# Editing a nanobody against a DUF1330 protein

The target was a protein from Acidimicrobiales containing DUF1330, a domain of unknown function. The sequence used may represent just one domain of it.

Target sequence: MSVYMMISYDVSDPEGFAAYNPGSLKEIFATVTKHGGAIVGAGPTDAVTGTPAQTCVCLTFPDADAARAWLDDDEYAPLKAIRYGSTTNITEYIVPAL

The site considered here spanned a helical stretch near the target's N terminus, along with neighbouring strands and loops. The binder was a 126-residue nanobody (VHH), numbered sequentially along its chain and not by an antibody scheme.

Starting nanobody: QVQLVESGGGLVQAGDSLRLSCAASGRTSSVYVDGWFRQALGKEREFVAVINSNGDFTYYTDSVKGRFTISRDNAKNTVYLQMNSLKPEDTAVYYCARIDYGSTPSGGYYEAETYWGQGTQVTVSS

Co-folded model of the target and the binder:
Amino acid sequence: MSVYMMISYDVSDPEGFAAYNPGSLKEIFATVTKHGGAIVGAGPTDAVTGTPAQTCVCLTFPDADAARAWLDDDEYAPLKAIRYGSTTNITEYIVPAL
Amino acid sequence: QVQLVESGGGLVQAGDSLRLSCAASGRTSSVYVDGWFRQALGKEREFVAVINSNGDFTYYTDSVKGRFTISRDNAKNTVYLQMNSLKPEDTAVYYCARIDYGSTPSGGYYEAETYWGQGTQVTVSS
């Protein structure tokens, strides 16, 4: 069953983050595609209620195992390290697709 | 609000050098980075290089490291891409971009807006 993976964050270090986005977008997208995924939304959040993180990326994967495998992928790991080191308020979660 | 105009493209031979310019005008946030992207015919736009607003941080895609240099002249509000040892695979429309960041309530930043120029063609013949 297909899933969405939601990744939200604030950028704490814009200069370091630039090496991830836009600097590594091609490599990031390749790791997502490797696990059968795709990016289907990205950008600043428009808070309706509450105080969400200011950026959210929405991905699809063929199932939850694929989403978790991407997040733990060895090729993604150095890119993930840049994201984790240059962002704060990080939330990553999976929602089943209807 | 921010306008970016690229110049300096053209037709050159393999091994030649070329310098692209990106003149910026208009109002921007206090936190931003500038970059170059390129799009070859029939391909997705790809990242080339990025520079921060004071010029002391740069980052390059692997295929251009050692050949291309991004720089800026803040007195002229202009970003440059020096392209040396050009190859036919560097043929593309080159786009200048500015990524503005907004502040968050938690004290961090978010990607508020990306501004794009209209592009300048670089053609490298073998």

Every structure below, and every gain, loss or tie, was computed rather than measured. Each mutant was built on the running best and compared with it. The starting nanobody held that role first, although it could not be placed reliably on the target.

## 1. Y101M

The binder with Y101M was a weaker predicted hit than the running best. The edit replaced an aromatic ring in CDR3 with a flexible, sulfur-containing chain. Neither version had a dependable position on the target, so no particular contact could be blamed.

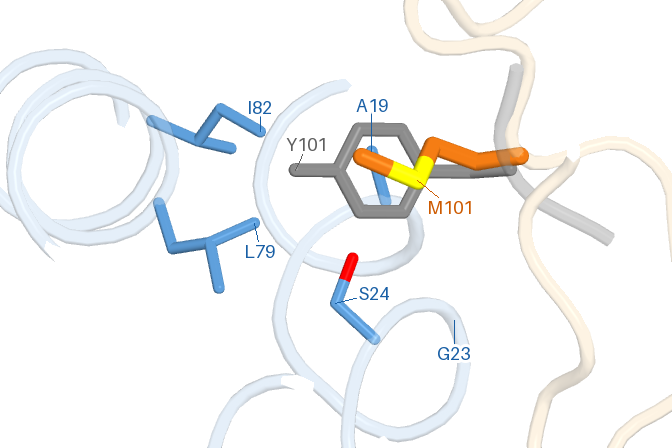
Y101M near target Ala19, Gly23 and Ser24, with the old binder laid onto the new pose, the old side chain gray, the new one orange and target residues blue. Each close-up shows one of several predicted models, with close polar atoms joined by dashes; the text counts only contacts that most of the models share.

## 2. N52Y

As for N52Y, the binder ended up binding worse in the prediction. A small CDR2 amide became a large aromatic group. The extra bulk may have been hard to accommodate, but the docking was too uncertain to tell.

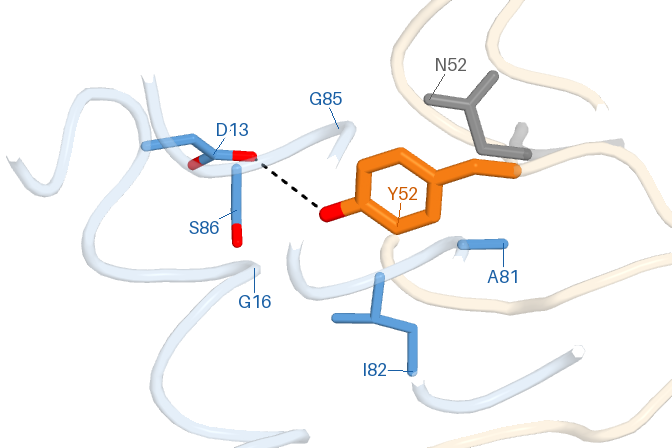
N52Y near target Asp13, Gly16 and Ile82, with the old binder laid onto the new pose.

## 3. F57H/E111N

For F57H/E111N, predicted affinity declined from the running best. The pair put a more polar ring in CDR2 and removed a negative charge from CDR3. The binding mode stayed unresolved, and the two effects could not be separated.

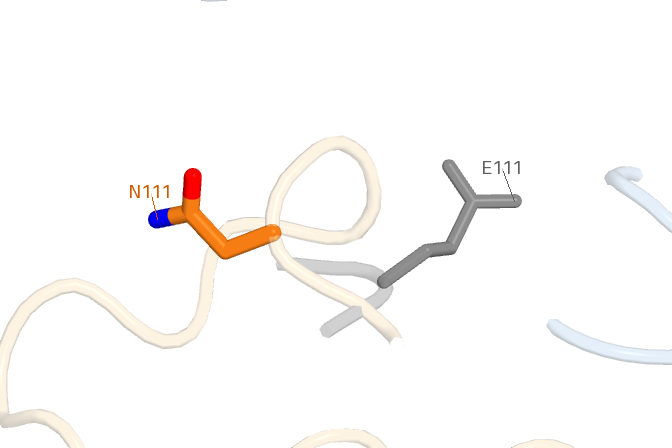
E111N, with the old binder laid onto the new pose and no target residue close enough to draw.

## 4. T104L

I'd call T104L a predicted loser for binding the target. Leucine gave CDR3 more hydrophobic surface in place of threonine's hydroxyl and branching near the backbone. No trustworthy interface emerged to explain the decline.

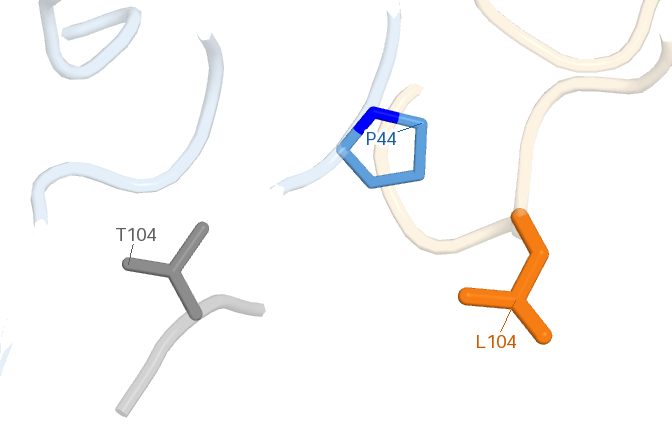
T104L near target Pro44, with the old binder laid onto the new pose.

## 5. V50I/T104W

Modelled binding strength for V50I/T104W seemed lower than for the running best. Both edits added hydrophobic bulk, a little in CDR2 and a lot in CDR3, and the placement remained unreliable. Together with the previous mutant, this hinted that enlarging binder position 104 was unhelpful, although V50I may have contributed.

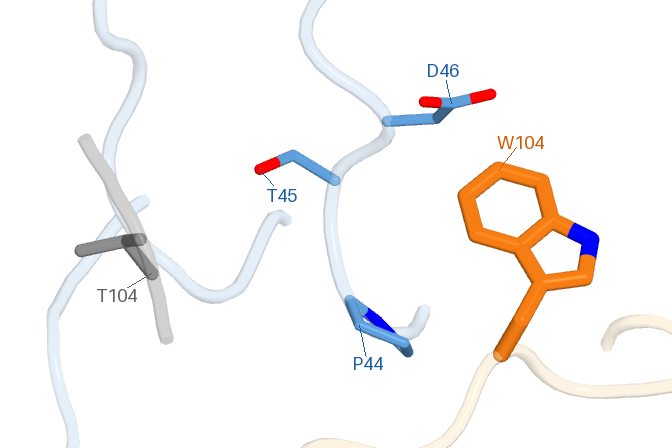
T104W near target Pro44, Thr45 and Asp46, with the old binder laid onto the new pose.

## 6. V31L/Y110R

The binder with V31L/Y110R was predicted to be a weaker hit than the running best. A CDR1 side chain grew longer, and a CDR3 aromatic became positively charged. With no settled complex before or after, the cause stayed unknown.

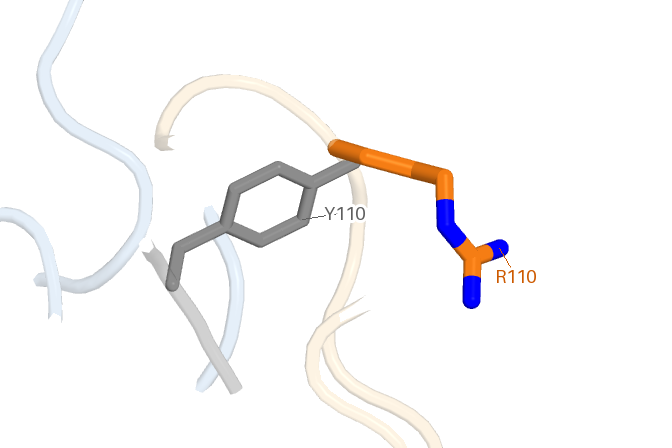
Y110R, with the old binder laid onto the new pose and no target residue within drawing range.

## 7. I99T/A112N

With I99T/A112N, the binder was expected to bind worse. Both CDR3 edits exchanged nonpolar side chains for polar ones. Such groups generally need partners to repay the cost of shedding water, but the model was too uncertain to show whether they found any.

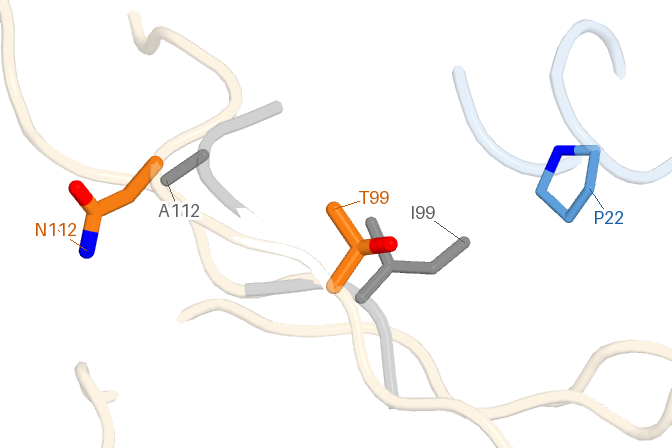
I99T and A112N, shown with target Pro22.

## 8. S106H/Y110Q

Computed affinity for S106H/Y110Q fell below the running best. CDR3 gained an imidazole ring and lost a tyrosine, again without a credible docking position. Both mutants lacking binder Tyr110 had fared worse, though each carried another edit. The starting nanobody remained the running best.

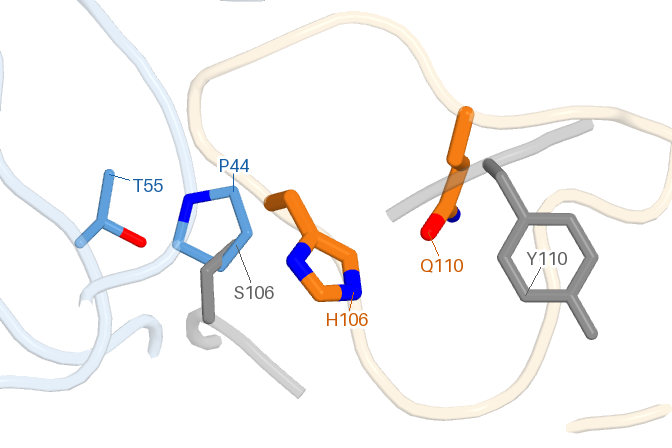
Y110Q and S106H near target Pro44 and Thr55, with the old binder laid onto the new pose.

## 9. V31T/S103R

I'd call V31T/S103R a predicted winner for binding the target. The nanobody now took up a defined position, with Thr31 in CDR1 resting against target Pro14. Threonine keeps valine's branched shape but swaps a methyl for a hydroxyl, which may suit a partly exposed spot beside a proline ring.

Arg103 in CDR3 made no persistent contact with the target, though it could have influenced the loop's shape. Neither edit was tested alone, so the credit belonged to the pair, and both were carried forward.

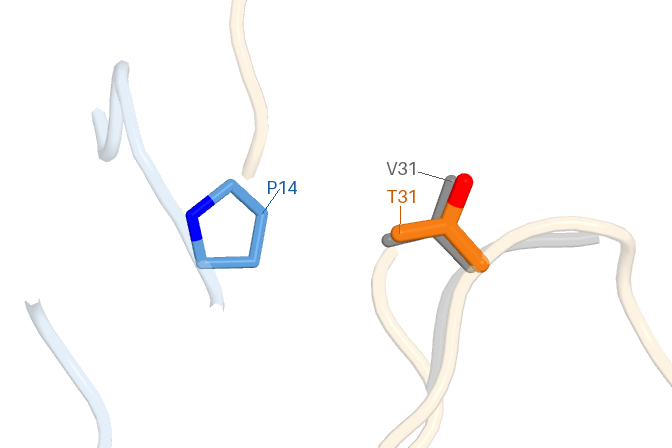
V31T beside target Pro14.

## 10. E111I

Predicted binding strength for E111I was far higher than for the running best. Both the old glutamate and the new isoleucine in CDR3 only grazed target Phe17, Asn21 and Pro44, so the contacts alone did not explain the gain.

One plausible reading was that a hydrophobic side chain suited this uncharged, partly nonpolar patch better than a carboxylate, which is costly to shield from water. The polar E111N had brought no gain, although it came with F57H on an earlier design. Ile111 joined the running best.

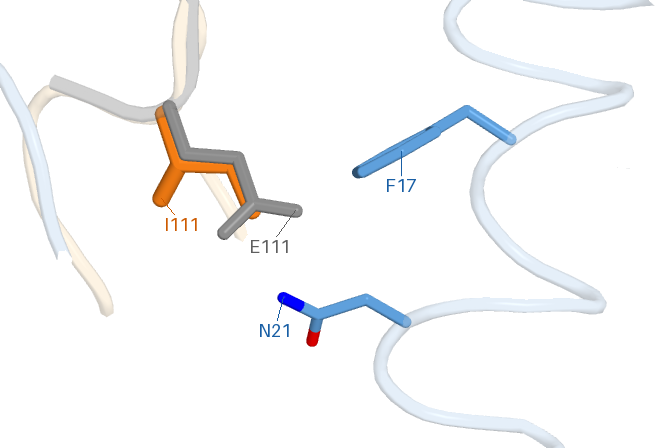
E111I beside target Phe17 and Asn21.

## 11. Y101R/T104P

The binder with Y101R/T104P was a far weaker predicted hit than the running best. Within CDR3, Tyr101 had lain against target Pro14, and Thr104 against target Asp10 and Gln54. The mutant could no longer be placed reliably.

Aromatic rings pair well with proline, and arginine probably made a poor substitute. Proline at position 104 also restricted the backbone and may have reshaped the loop. Either edit could have been responsible.

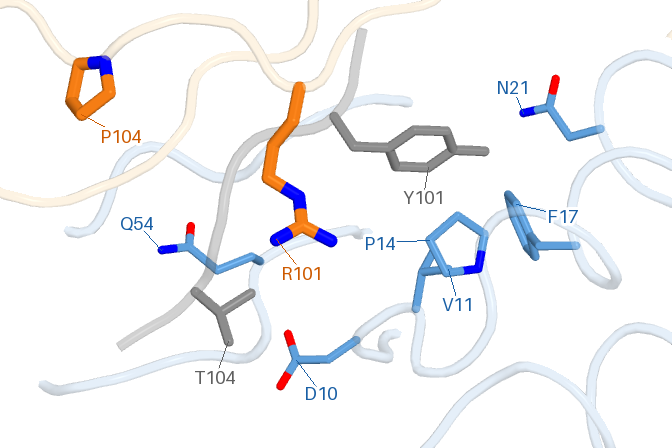
Y101R and T104P laid onto the earlier design's pose, near target Asp10, Pro14 and Gln54.

## 12. Y59F/Y110S

As for Y59F/Y110S, the modelled binder ended up binding far worse. In CDR2, Phe59 kept the tyrosine's contacts with target Ala19 and Gly23. In CDR3, Tyr110 had covered target Pro44 and Gln54, whereas Ser110 merely brushed Gln54. Binder Thr104 also lost its contact with target Asp10, and binder Pro105 lost its contact with Gln54.

This suggested that the large ring at position 110 helped seat the surrounding loop, consistent with the earlier arginine and glutamine mutants. A cost from removing the hydroxyl of Tyr59 could not be excluded.

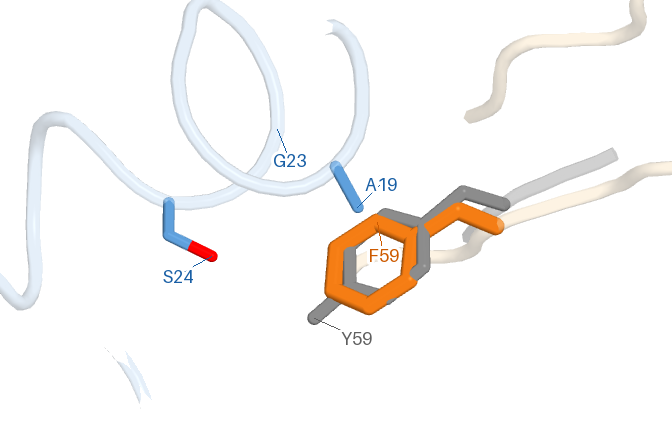
Y59F beside target Ala19, Gly23 and Ser24.

## 13. V50T/Y109I

For V50T/Y109I, predicted affinity declined steeply, and the defined binding mode disappeared. Val50 in CDR2 had touched target Ala18. Tyr109 in CDR3 had nestled against target Val11 and Pro14 while forming a backbone-to-backbone hydrogen bond with Val11.

Isoleucine can make the same backbone bond in principle, but the ring may have been needed to hold the loop in place. Threonine also brought a hydroxyl to a nonpolar contact, so the blame could not be assigned.

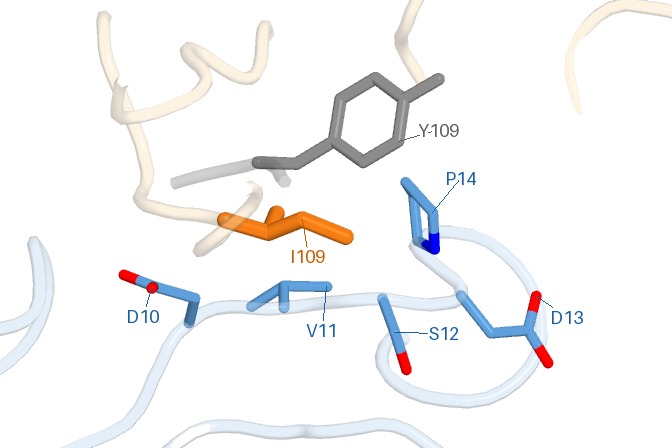
Y109I laid onto the earlier design's pose, near target Val11 and Pro14.

## 14. N52D

I'd call N52D a heavy loser in predicted binding. Asn52 in CDR2 had touched target Glu15 and hydrogen-bonded to it. Aspartate kept the contact but lost the bond and placed a negative charge beside the glutamate.

Because the two side chains are nearly the same size, repulsion and the missing hydrogen-bond donor were the likely causes. Binder Asp56 no longer sat close to Glu15, but that apparent relief did not rescue the mutant.

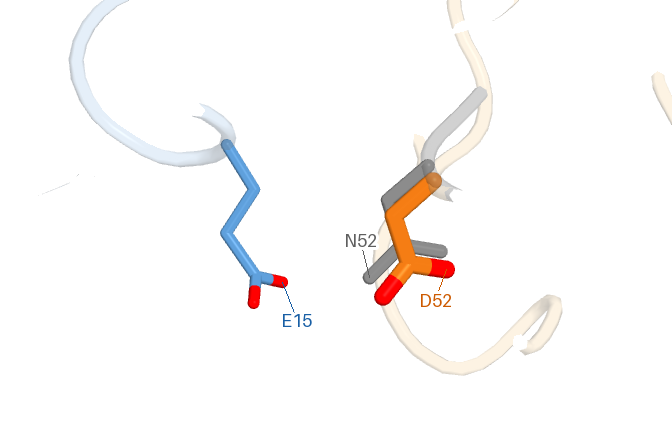
N52D beside target Glu15.

## 15. Y59L/I99K

Computed binding strength for Y59L/I99K was far lower than for the running best. Leu59 still reached target Ala19 but lost Gly23, where a flat ring probably fitted better against the helix. In CDR3, Lys99 kept isoleucine's contact with target Pro22 and also met Asn21, forming a hydrogen bond.

Elsewhere, binder Tyr101 gained target Val11, while binder Val50 lost Ala18 and Pro105 lost Gln54. The lost packing, or a lysine charge without an acidic partner, may have outweighed the new bond.

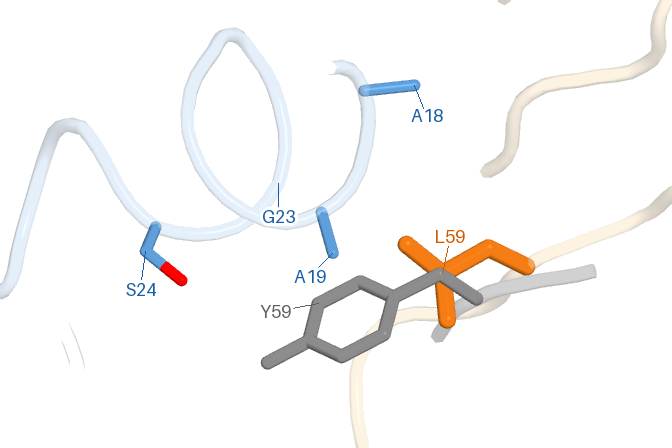
Y59L beside target Ala18, Ala19, Gly23 and Ser24.

## 16. N52S/I99Q

The binder with N52S/I99Q was a stronger predicted hit than the running best. Ser52 stayed against target Glu15 without asparagine's hydrogen bond, and binder Asp56 no longer lay close to that like charge. Gln99 preserved the contact with target Pro22 and added a hydrogen bond to Asn21. Binder Val50 also gained Pro22, and Tyr101 gained target Val11.

Glutamine may have offered the reach to bond with Asn21 without lysine's charge, a reach the earlier threonine lacked. Neither edit was isolated, and both were carried forward.

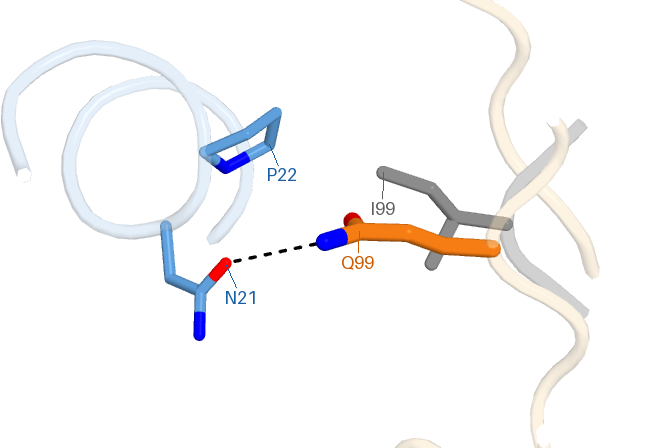
I99Q beside target Asn21 and Pro22.

## 17. S52R

With S52R, the binder was predicted to bind far worse. Arginine kept serine's contact with target Glu15 and added a salt bridge, but binder Val50 lost its contact with target Pro22.

The long side chain may have nudged the nanobody out of its fit, and exposed salt bridges often contribute little. Taken with the tyrosine and aspartate mutants, this suggested that position 52 preferred a small, uncharged residue.

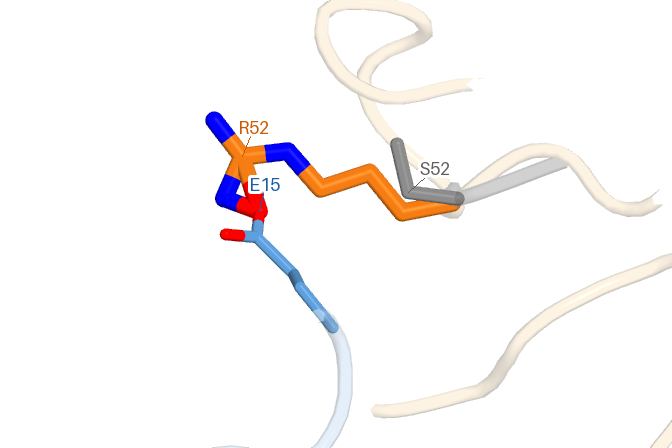
S52R beside target Glu15.

## What the target wanted from a binder

The overall best was the mutant from trial 16, carrying V31T/N52S/I99Q/S103R/E111I. It had a confidently modelled interface and was predicted to bind far better than the starting nanobody.

Final nanobody: QVQLVESGGGLVQAGDSLRLSCAASGRTSSTYVDGWFRQALGKEREFVAVISSNGDFTYYTDSVKGRFTISRDNAKNTVYLQMNSLKPEDTAVYYCARQDYGRTPSGGYYIAETYWGQGTQVTVSS

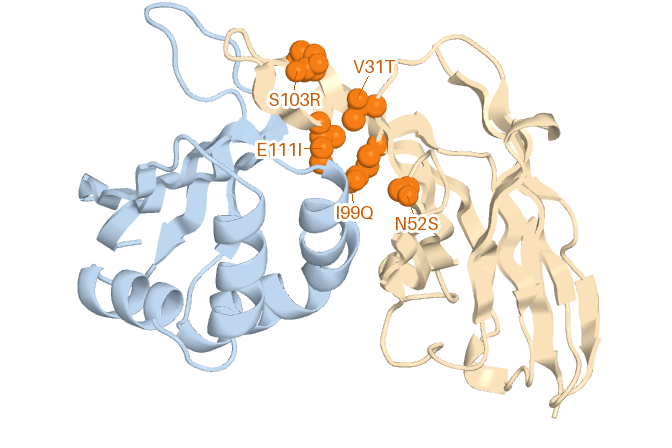
The whole final complex, with the target pale blue, the binder pale orange and side chains that differ from the start as orange spheres.

The predictions favored aromatic and nonpolar cover for the target's prolines and small residues. Binder Tyr101 and Tyr109 lay against target Val11 and Pro14, with Tyr109 supplying the backbone hydrogen bond and the compact Thr31 also touching Pro14. Binder Tyr110 and Thr104 covered the patch formed by target Asp10, Pro44 and Gln54.

Further along the helical stretch, binder Val50 met target Ala18 and Pro22, and Tyr59 met Ala19 and Gly23. The framework took part too, although it was never edited: Phe37 and Phe47 touched target Pro22, Phe47 also reached Gly23, and Glu46 formed a salt bridge with target Lys26.

Around this core, the predictions favored uncharged side chains: a hydrophobic one at binder position 111, a long amide at 99 for target Asn21, and a small one at 52, which joined Phe57 against target Glu15. They disfavored charge or bulk at 52, leucine, tryptophan or proline at 104, and replacing the interface tyrosines, though much of that evidence came from paired edits or uncertain poses. An added hydrogen bond or salt bridge was not enough in the mutants that also lost packing elsewhere.